The target was the archaeal DNA/RNA-binding protein Alba.

Target sequence: MSAEKAPAESMVFIGKKPVMNYVVACLTSFNSGAKKVVIKARGRAISRAVDTAELLRRSFARDIEIEKIEIGTEEITRSEEQQKSNVSTIEITLVKK

Starting minibinder sequence: SRREQIRALRLFLRYVRRQEANAKSPAGIRQWRRTRRLFRQFLRQFARAEGLTEEEALRLAEQ

Computed backbone of the complex, before any changes:
């Protein structure tokens, strides 16, 4: 759909850093004008994604709500072993009221 | 609850101090300053909500 000049949606990919790193990334996005932030994670990072969303919502930003949570599966292939495996995924969409 | 917010204050302060200790490059220093500003905003909001000075709120986070 047509985009405005200001960023409306931002993405935060959860890796191995501490939860606060991702909480601060979300806060930075919202303070810069984003209306929506999507937290994305897969595999072992999923727990950290949920921790990030809940810590942010409960403790740091009372005007943020979880709009939706989408789960899924992604097939990955490790090139060295040529083996396929499935990894769980999550996308948590946060909106500023 | 107040307990959860004090816990959050402690986590946030620890994070800011880790960034300060590790800030050596210009990018790291910019990130530390940005994070420190966000912490100060959160600290001020907490202090106001609890009827505390910012110094009193900071002392709670340091425990």

All structures and binding effects described here were predicted by computation, and none was measured.

## Mutant 1

The binder received Gln5→Glu and Leu11→Met, both in helix 1. Gln5 had no steady partner, and Leu11 only grazed target Met20 and Leu55. Our calculations indicated that the pair favored complex formation relative to the starting design, and this mutant became the current lead. Glu5 formed a salt bridge with target Arg62, while the longer, flexible Met11 settled against target Met20. Either contact could have supplied the gain.

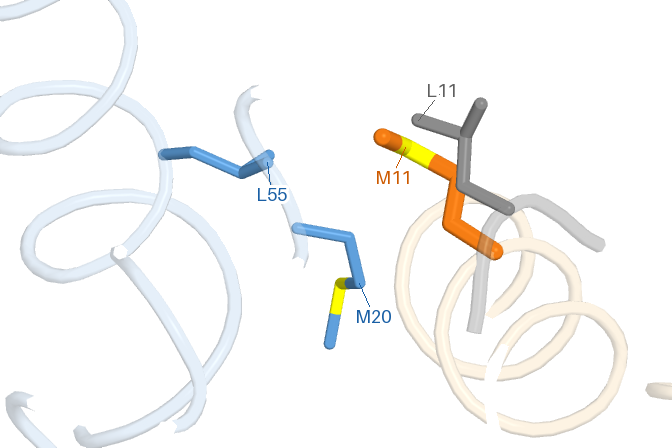
Leu11→Met beside target Met20 and Leu55, with the old side chain gray, the new one orange and target residues blue. Only one of the repeated predictions is pictured each time, with dashes for its possible hydrogen bonds; only those that persist from model to model count as bonds in the text.

## Mutant 2

Glu4→Asp and Glu5→His in helix 1 were combined with Gln41→Glu in helix 2. The old glutamates had formed salt bridges with target Arg58 and Arg62, respectively, and Gln41 had brushed target Asn31. Against the current lead, these swaps were predicted to make a far poorer binder. No reliable bound arrangement emerged. Shortening one acidic side chain and replacing the other may have disrupted pairing with the arginines.

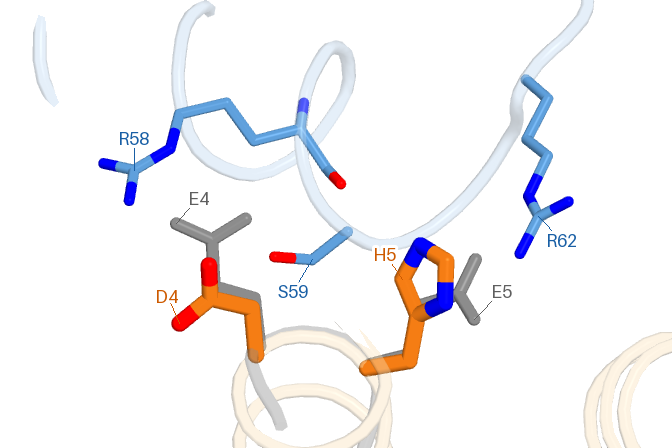
Glu4→Asp and Glu5→His, overlaid on the earlier pose, near target Arg58, Ser59 and Arg62.

## Mutant 3

Three binder aromatics changed: Phe12→Ile, Tyr15→His and Phe42→Val. In helix 1, Phe12 had contacted target Met20, Val24, Leu27 and Phe60, while Tyr15 had covered target Met20, Asn21 and Val24 and hydrogen-bonded to Asn21. Phe42, in helix 2, had rested on target Phe60. One would expect this mutant to bind much more weakly than the current lead. It could not be placed with confidence, plausibly because the smaller side chains covered too little of the hydrophobic patch.

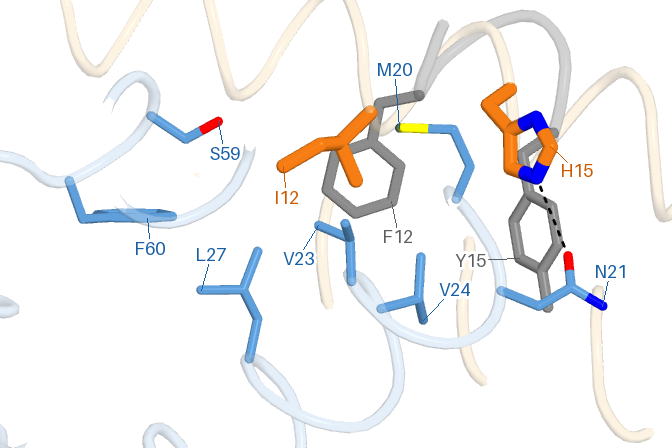
Phe12→Ile and Tyr15→His facing target Met20, Asn21, Val24, Leu27 and Phe60.

## Mutant 4

Phe12→Leu and Tyr15→Leu replaced the two rings, one helical turn apart, that together spanned target Met20, Asn21, Val24, Leu27 and Phe60. The double swap greatly reduced predicted affinity, and no dependable binding mode was found. Leucine preserved hydrophobic character, suggesting that ring size or shape mattered at one or both positions.

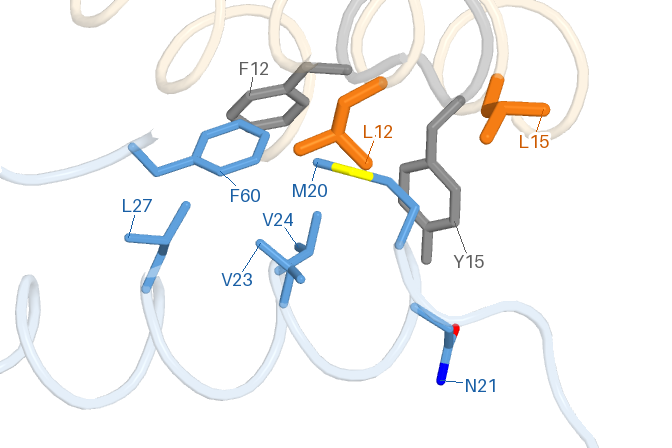
Phe12→Leu and Tyr15→Leu, overlaid on the earlier pose, near target Met20, Val24 and Phe60.

## Mutant 5

Phe12→Tyr was paired with Leu38→Ile in helix 2. Phe12 had sat within the hydrophobic patch, and Leu38 had touched target Leu27 and Asn31. Our calculations indicated that the pair strongly disfavored complex formation, leaving the bound geometry uncertain. Burial of a hydroxyl among nonpolar groups, or the branching of isoleucine close to the backbone, could have been responsible.

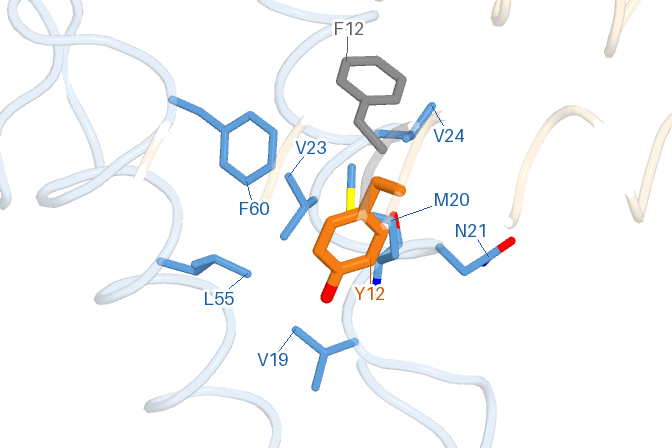
Phe12→Tyr, overlaid on the earlier pose, among target Met20, Val24, Leu55 and Phe60.

## Mutant 6

Ser1→Arg altered the binder's N-terminus, which made no steady contact, and Tyr15→Val replaced the ring lying over target Met20, Asn21 and Val24. The result was predicted to be a much poorer binder than the current lead, without a well-defined complex. Valine's short reach seemed the likelier cause, although the added charge was not tested separately.

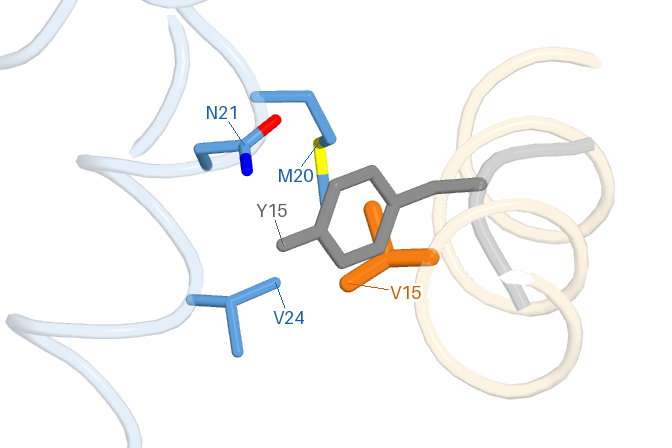
Tyr15→Val opposite target Met20, Asn21 and Val24.

## Mutant 7

Gln41→Phe and Phe42→Ile changed neighbors in helix 2. Gln41 had lightly touched target Asn31, and Phe42 had leaned on target Phe60. Compared with the current lead, this mutant would be expected to bind far more weakly. Its contacts could not be assigned reliably. A ring at binder position 41 points in a different direction and probably could not stand in for the one removed from position 42.

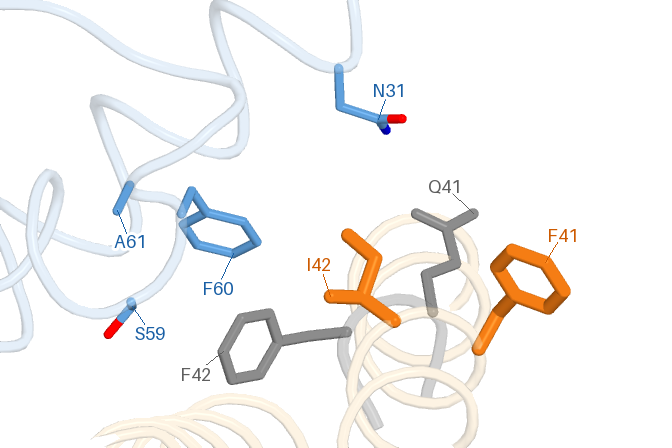
Gln41→Phe and Phe42→Ile near target Asn31, Ser59 and Phe60.

## Mutant 8

The single swap Thr35→Ala trimmed a helix 2 residue that had just reached target Val24. It enhanced predicted affinity and was carried forward. Ala35 made no steady contact, and binder Leu38 lost its packing against target Leu27, so the contacts did not explain the gain. Alanine's greater helix propensity, or removal of a hydroxyl beside a nonpolar surface, may have helped.

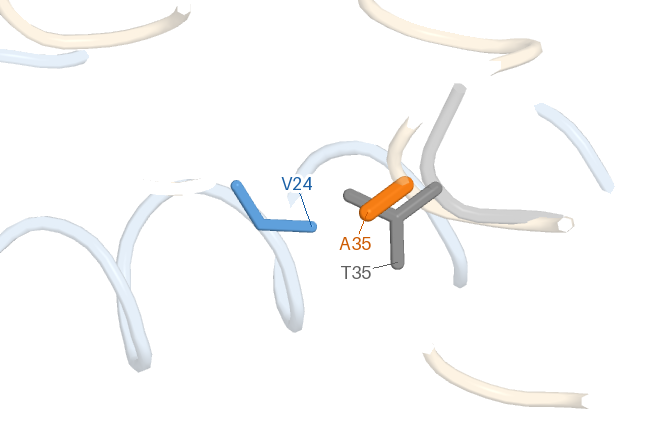
Thr35→Ala beside target Val24.

## Mutant 9

Phe12→Leu and Tyr15→Phe were combined with Arg34→Leu in helix 2. Phe12 had engaged target Met20, Val24, Leu27 and Phe60; Tyr15 had covered target Met20, Asn21 and Val24; and Arg34 had skimmed target Thr28. Our calculations indicated that the set favored complex formation, and it became the current lead.

Phe15 kept the same packing partners, Leu12 retained only target Phe60, and Leu34 remained marginal. Binder Glu4 switched from target Arg58 to Arg62, while binder Ala8 and Met11 gained contacts with target Ser59 and Phe60, respectively. No single swap could be credited, but the tolerance of Leu12 here suggested that mutant 4 had suffered mainly from losing the ring at position 15.

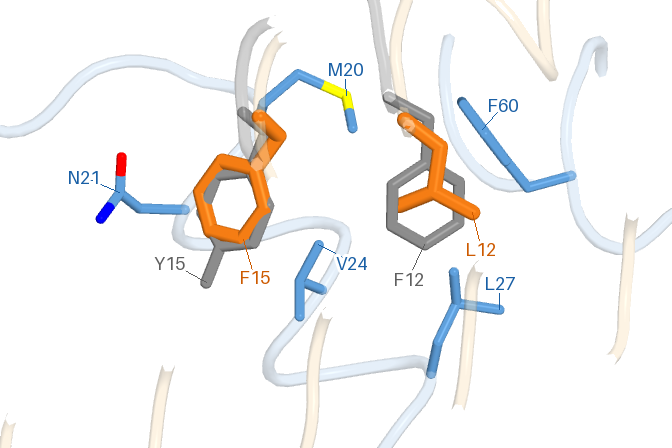
Phe12→Leu and Tyr15→Phe facing target Met20, Asn21, Val24, Leu27 and Phe60.

## Mutant 10

Phe15→His and Leu38→Gly changed one residue in each helix. Phe15 had lain across target Met20, Asn21 and Val24, and Leu38 against target Val24 and Leu27. Against the current lead, the pair was predicted to yield a far poorer binder, for which no credible placement was obtained. Histidine is smaller and more polar than phenylalanine, and glycine both removes packing and tends to loosen helices, so either could have contributed.

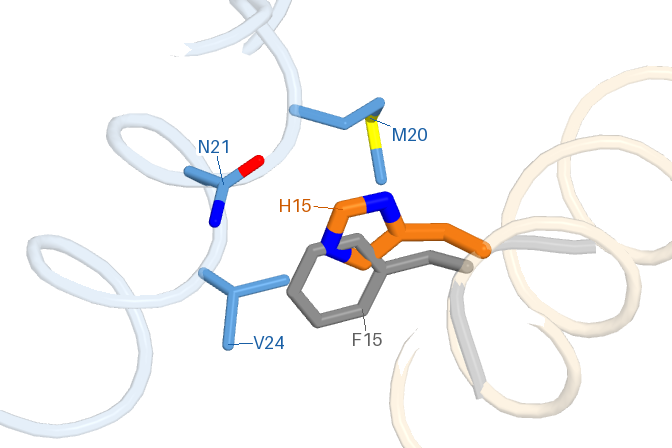
Phe15→His, overlaid on the earlier pose, near target Met20, Asn21 and Val24.

## Mutant 11

Met11→Val shortened a helix 1 side chain that by then reached target Leu55 and Phe60. This mutant would be expected to bind much more weakly than the current lead. Its position on the target was unresolved. Valine probably could not span the distance to those hydrophobic residues, and it is also less suited to a helix.

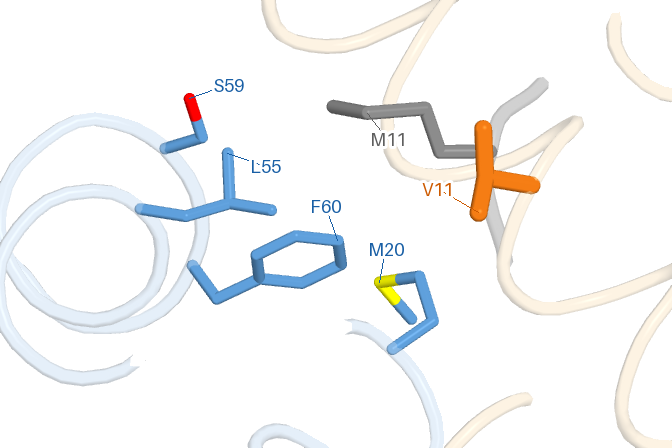
Met11→Val near target Met20, Leu55, Ser59 and Phe60.

## Mutant 12

Leu38→His placed a polar ring where leucine had contacted target Val24 and Leu27. The swap reduced predicted affinity and was not kept. His38 packed against target Leu27, Thr28 and Asn31 and hydrogen-bonded to the latter two, but no longer engaged Val24. The new bonds apparently did not repay the lost nonpolar contact and the cost of stripping water from polar groups.

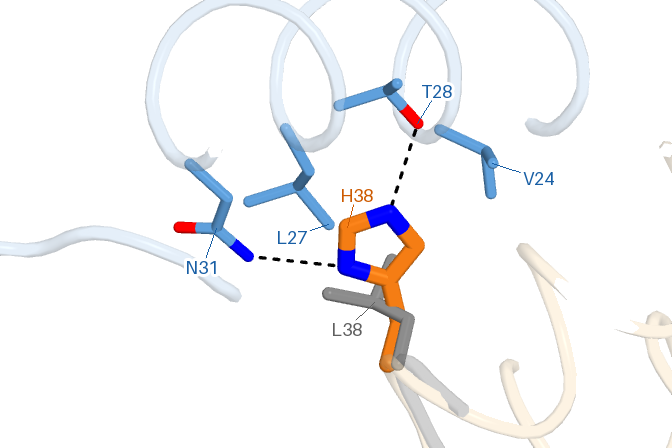
Leu38→His beside target Val24, Leu27, Thr28 and Asn31.

## Mutant 13

Ala8→Tyr enlarged a helix 1 residue that had sat against target Ser59 and Phe60. Our calculations indicated that it strongly disfavored complex formation, and they gave no trustworthy bound structure. Since a methyl group already reached the target here, the ring likely held the two surfaces apart.

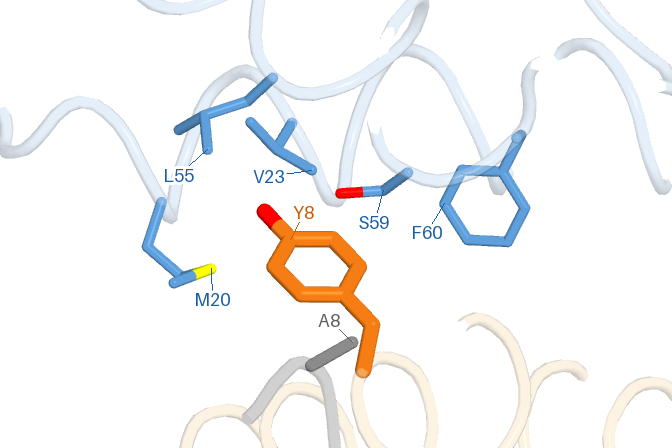
Ala8→Tyr near target Met20, Leu55, Ser59 and Phe60.

## Mutant 14

Ala8→Gln, Phe15→Ile and Gln19→Met all lay along helix 1. Ala8 had adjoined target Ser59 and Phe60, Phe15 had covered target Met20, Asn21 and Val24, and Gln19 had grazed target Asn21. The combination was predicted to leave the binder much poorer than the current lead, with no clear docking arrangement. Crowding at position 8 and loss of the ring at position 15 were both plausible causes.

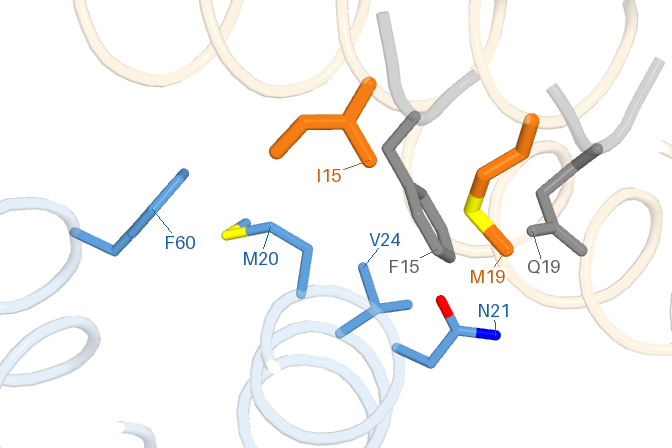
Phe15→Ile and Gln19→Met near target Met20, Asn21 and Val24.

## Mutant 15

Leu12→Phe was combined with Leu38→Ala and Gln45→Lys, the latter two in helix 2. Leu12 had contacted target Phe60, Leu38 had met target Val24 and Leu27, and Gln45 had lacked a steady partner. One would expect this mutant to bind more tightly than the current lead, which it replaced.

Phe12 again spanned target Met20, Val24, Leu27 and Phe60, whereas Ala38 only brushed target Val24 and Thr28. Binder Ala35 and Gln41 gained packing against target Val24 and Asn31, respectively, and binder Phe42 lost contact with target Leu27. Lys45 lay near target Lys96, a potentially repulsive pairing. The restored ring and a closer fit of helix 2 may have outweighed these costs, although the swaps were not separated.

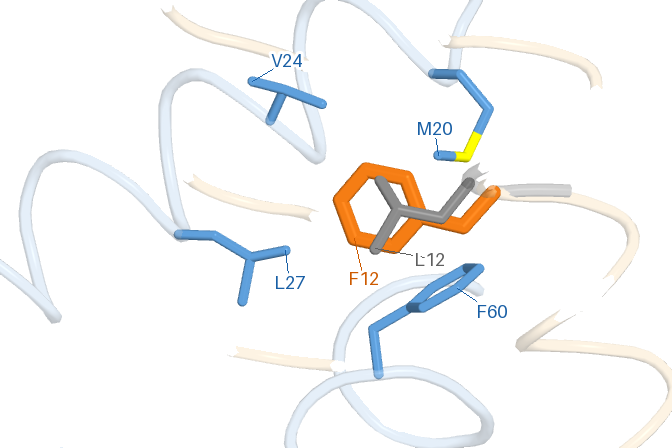
Leu12→Phe among target Met20, Val24, Leu27 and Phe60.

## Mutant 16

Leu34→Glu and Ala35→Leu altered adjacent helix 2 residues. Leu34 had made glancing contact with target Val24 and Thr28, and Ala35 had rested on Val24. The pair sharply reduced computed affinity. Glu34 found no steady partner, and Leu35 still met target Val24. Binder Met11 gained target Met20, but binder Gln41 lost its packing on target Asn31. The larger Leu35 may have displaced helix 2, though the new charge could also have mattered.

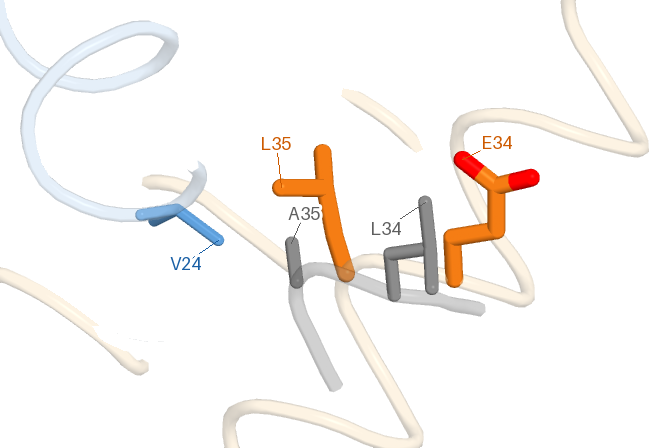
Leu34→Glu and Ala35→Leu beside target Val24.

## Mutant 17

Phe15→Tyr, Gln19→Phe and Ala35→Ile each added bulk. Phe15 had covered target Met20, Asn21 and Val24, with binder Gln19 at the edge of Asn21 and binder Ala35 against Val24. Our calculations indicated that the set strongly disfavored complex formation, and no convincing complex emerged. Because earlier leads had tolerated Tyr15, crowding by Ile35 or Phe19 seemed the likelier explanation.

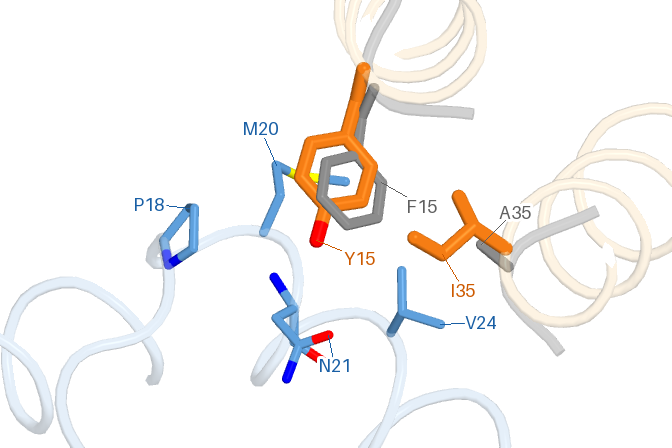
Phe15→Tyr and Ala35→Ile near target Pro18, Met20, Asn21 and Val24.

## Mutant 18

Ala35→Ser added a hydroxyl to the methyl group that had touched target Val24. Against the current lead, the swap was predicted to produce a far poorer binder, whose placement remained uncertain. An unpaired hydroxyl against valine and a lower helix propensity were possible reasons. Earlier designs had accommodated Thr35, so the size of the penalty may have depended on the closer packing in this lead.

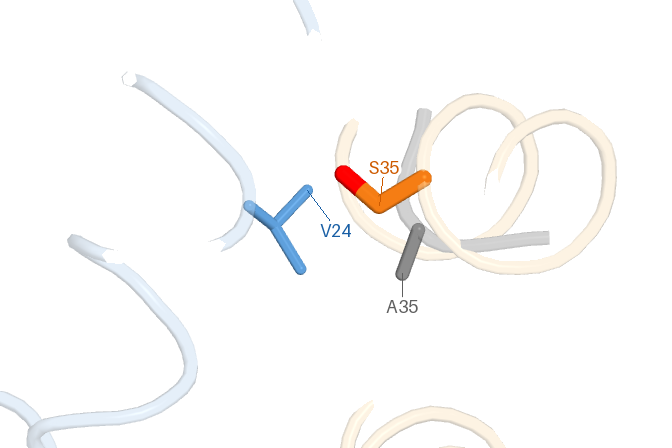
Ala35→Ser, overlaid on the earlier pose, beside target Val24.

## Final design

Mutant 15 was the best design overall, with a confidently modelled interface and much better predicted binding than the start. It carried Gln5→Glu, Leu11→Met, Tyr15→Phe, Arg34→Leu, Thr35→Ala, Leu38→Ala and Gln45→Lys.

Final sequence: SRREEIRALRMFLRFVRRQEANAKSPAGIRQWRLARRAFRQFLRKFARAEGLTEEEALRLAEQ

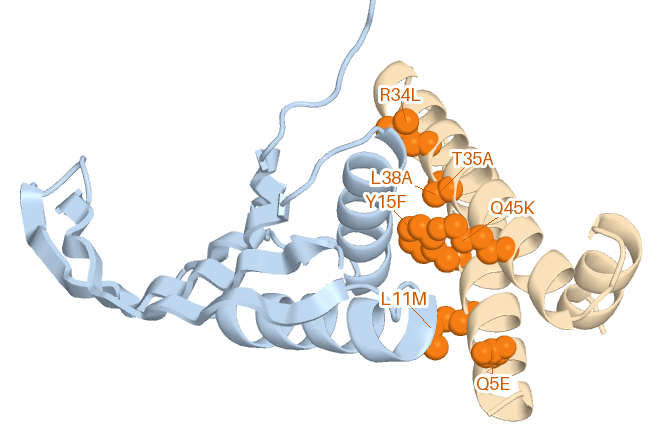
The final complex, with the target pale blue, the binder pale orange and side chains that differ from the start as orange spheres.

The predictions favored hydrophobic coverage of target Met20, Val24, Leu27, Leu55 and Phe60. On the binder, this meant a long, flexible methionine at position 11, phenylalanine at 12 (leucine was tolerated in one combination), phenylalanine or tyrosine at 15, and probably a ring at 42. Alanine suited the close approaches at positions 8 and 35. At the margins, binder Glu4 paired with target Arg62, and binder Gln41 hydrogen-bonded to target Asn31.

Predictions for single swaps argued against a bulky ring at binder position 8, a short branched residue at 11, a hydroxyl at 35 and histidine at 38, despite its hydrogen bonds. Combined swaps argued, less conclusively, against aliphatic residues or histidine at 15, tyrosine at 12, larger residues at 35, and disturbing the glutamates at 4 and 5.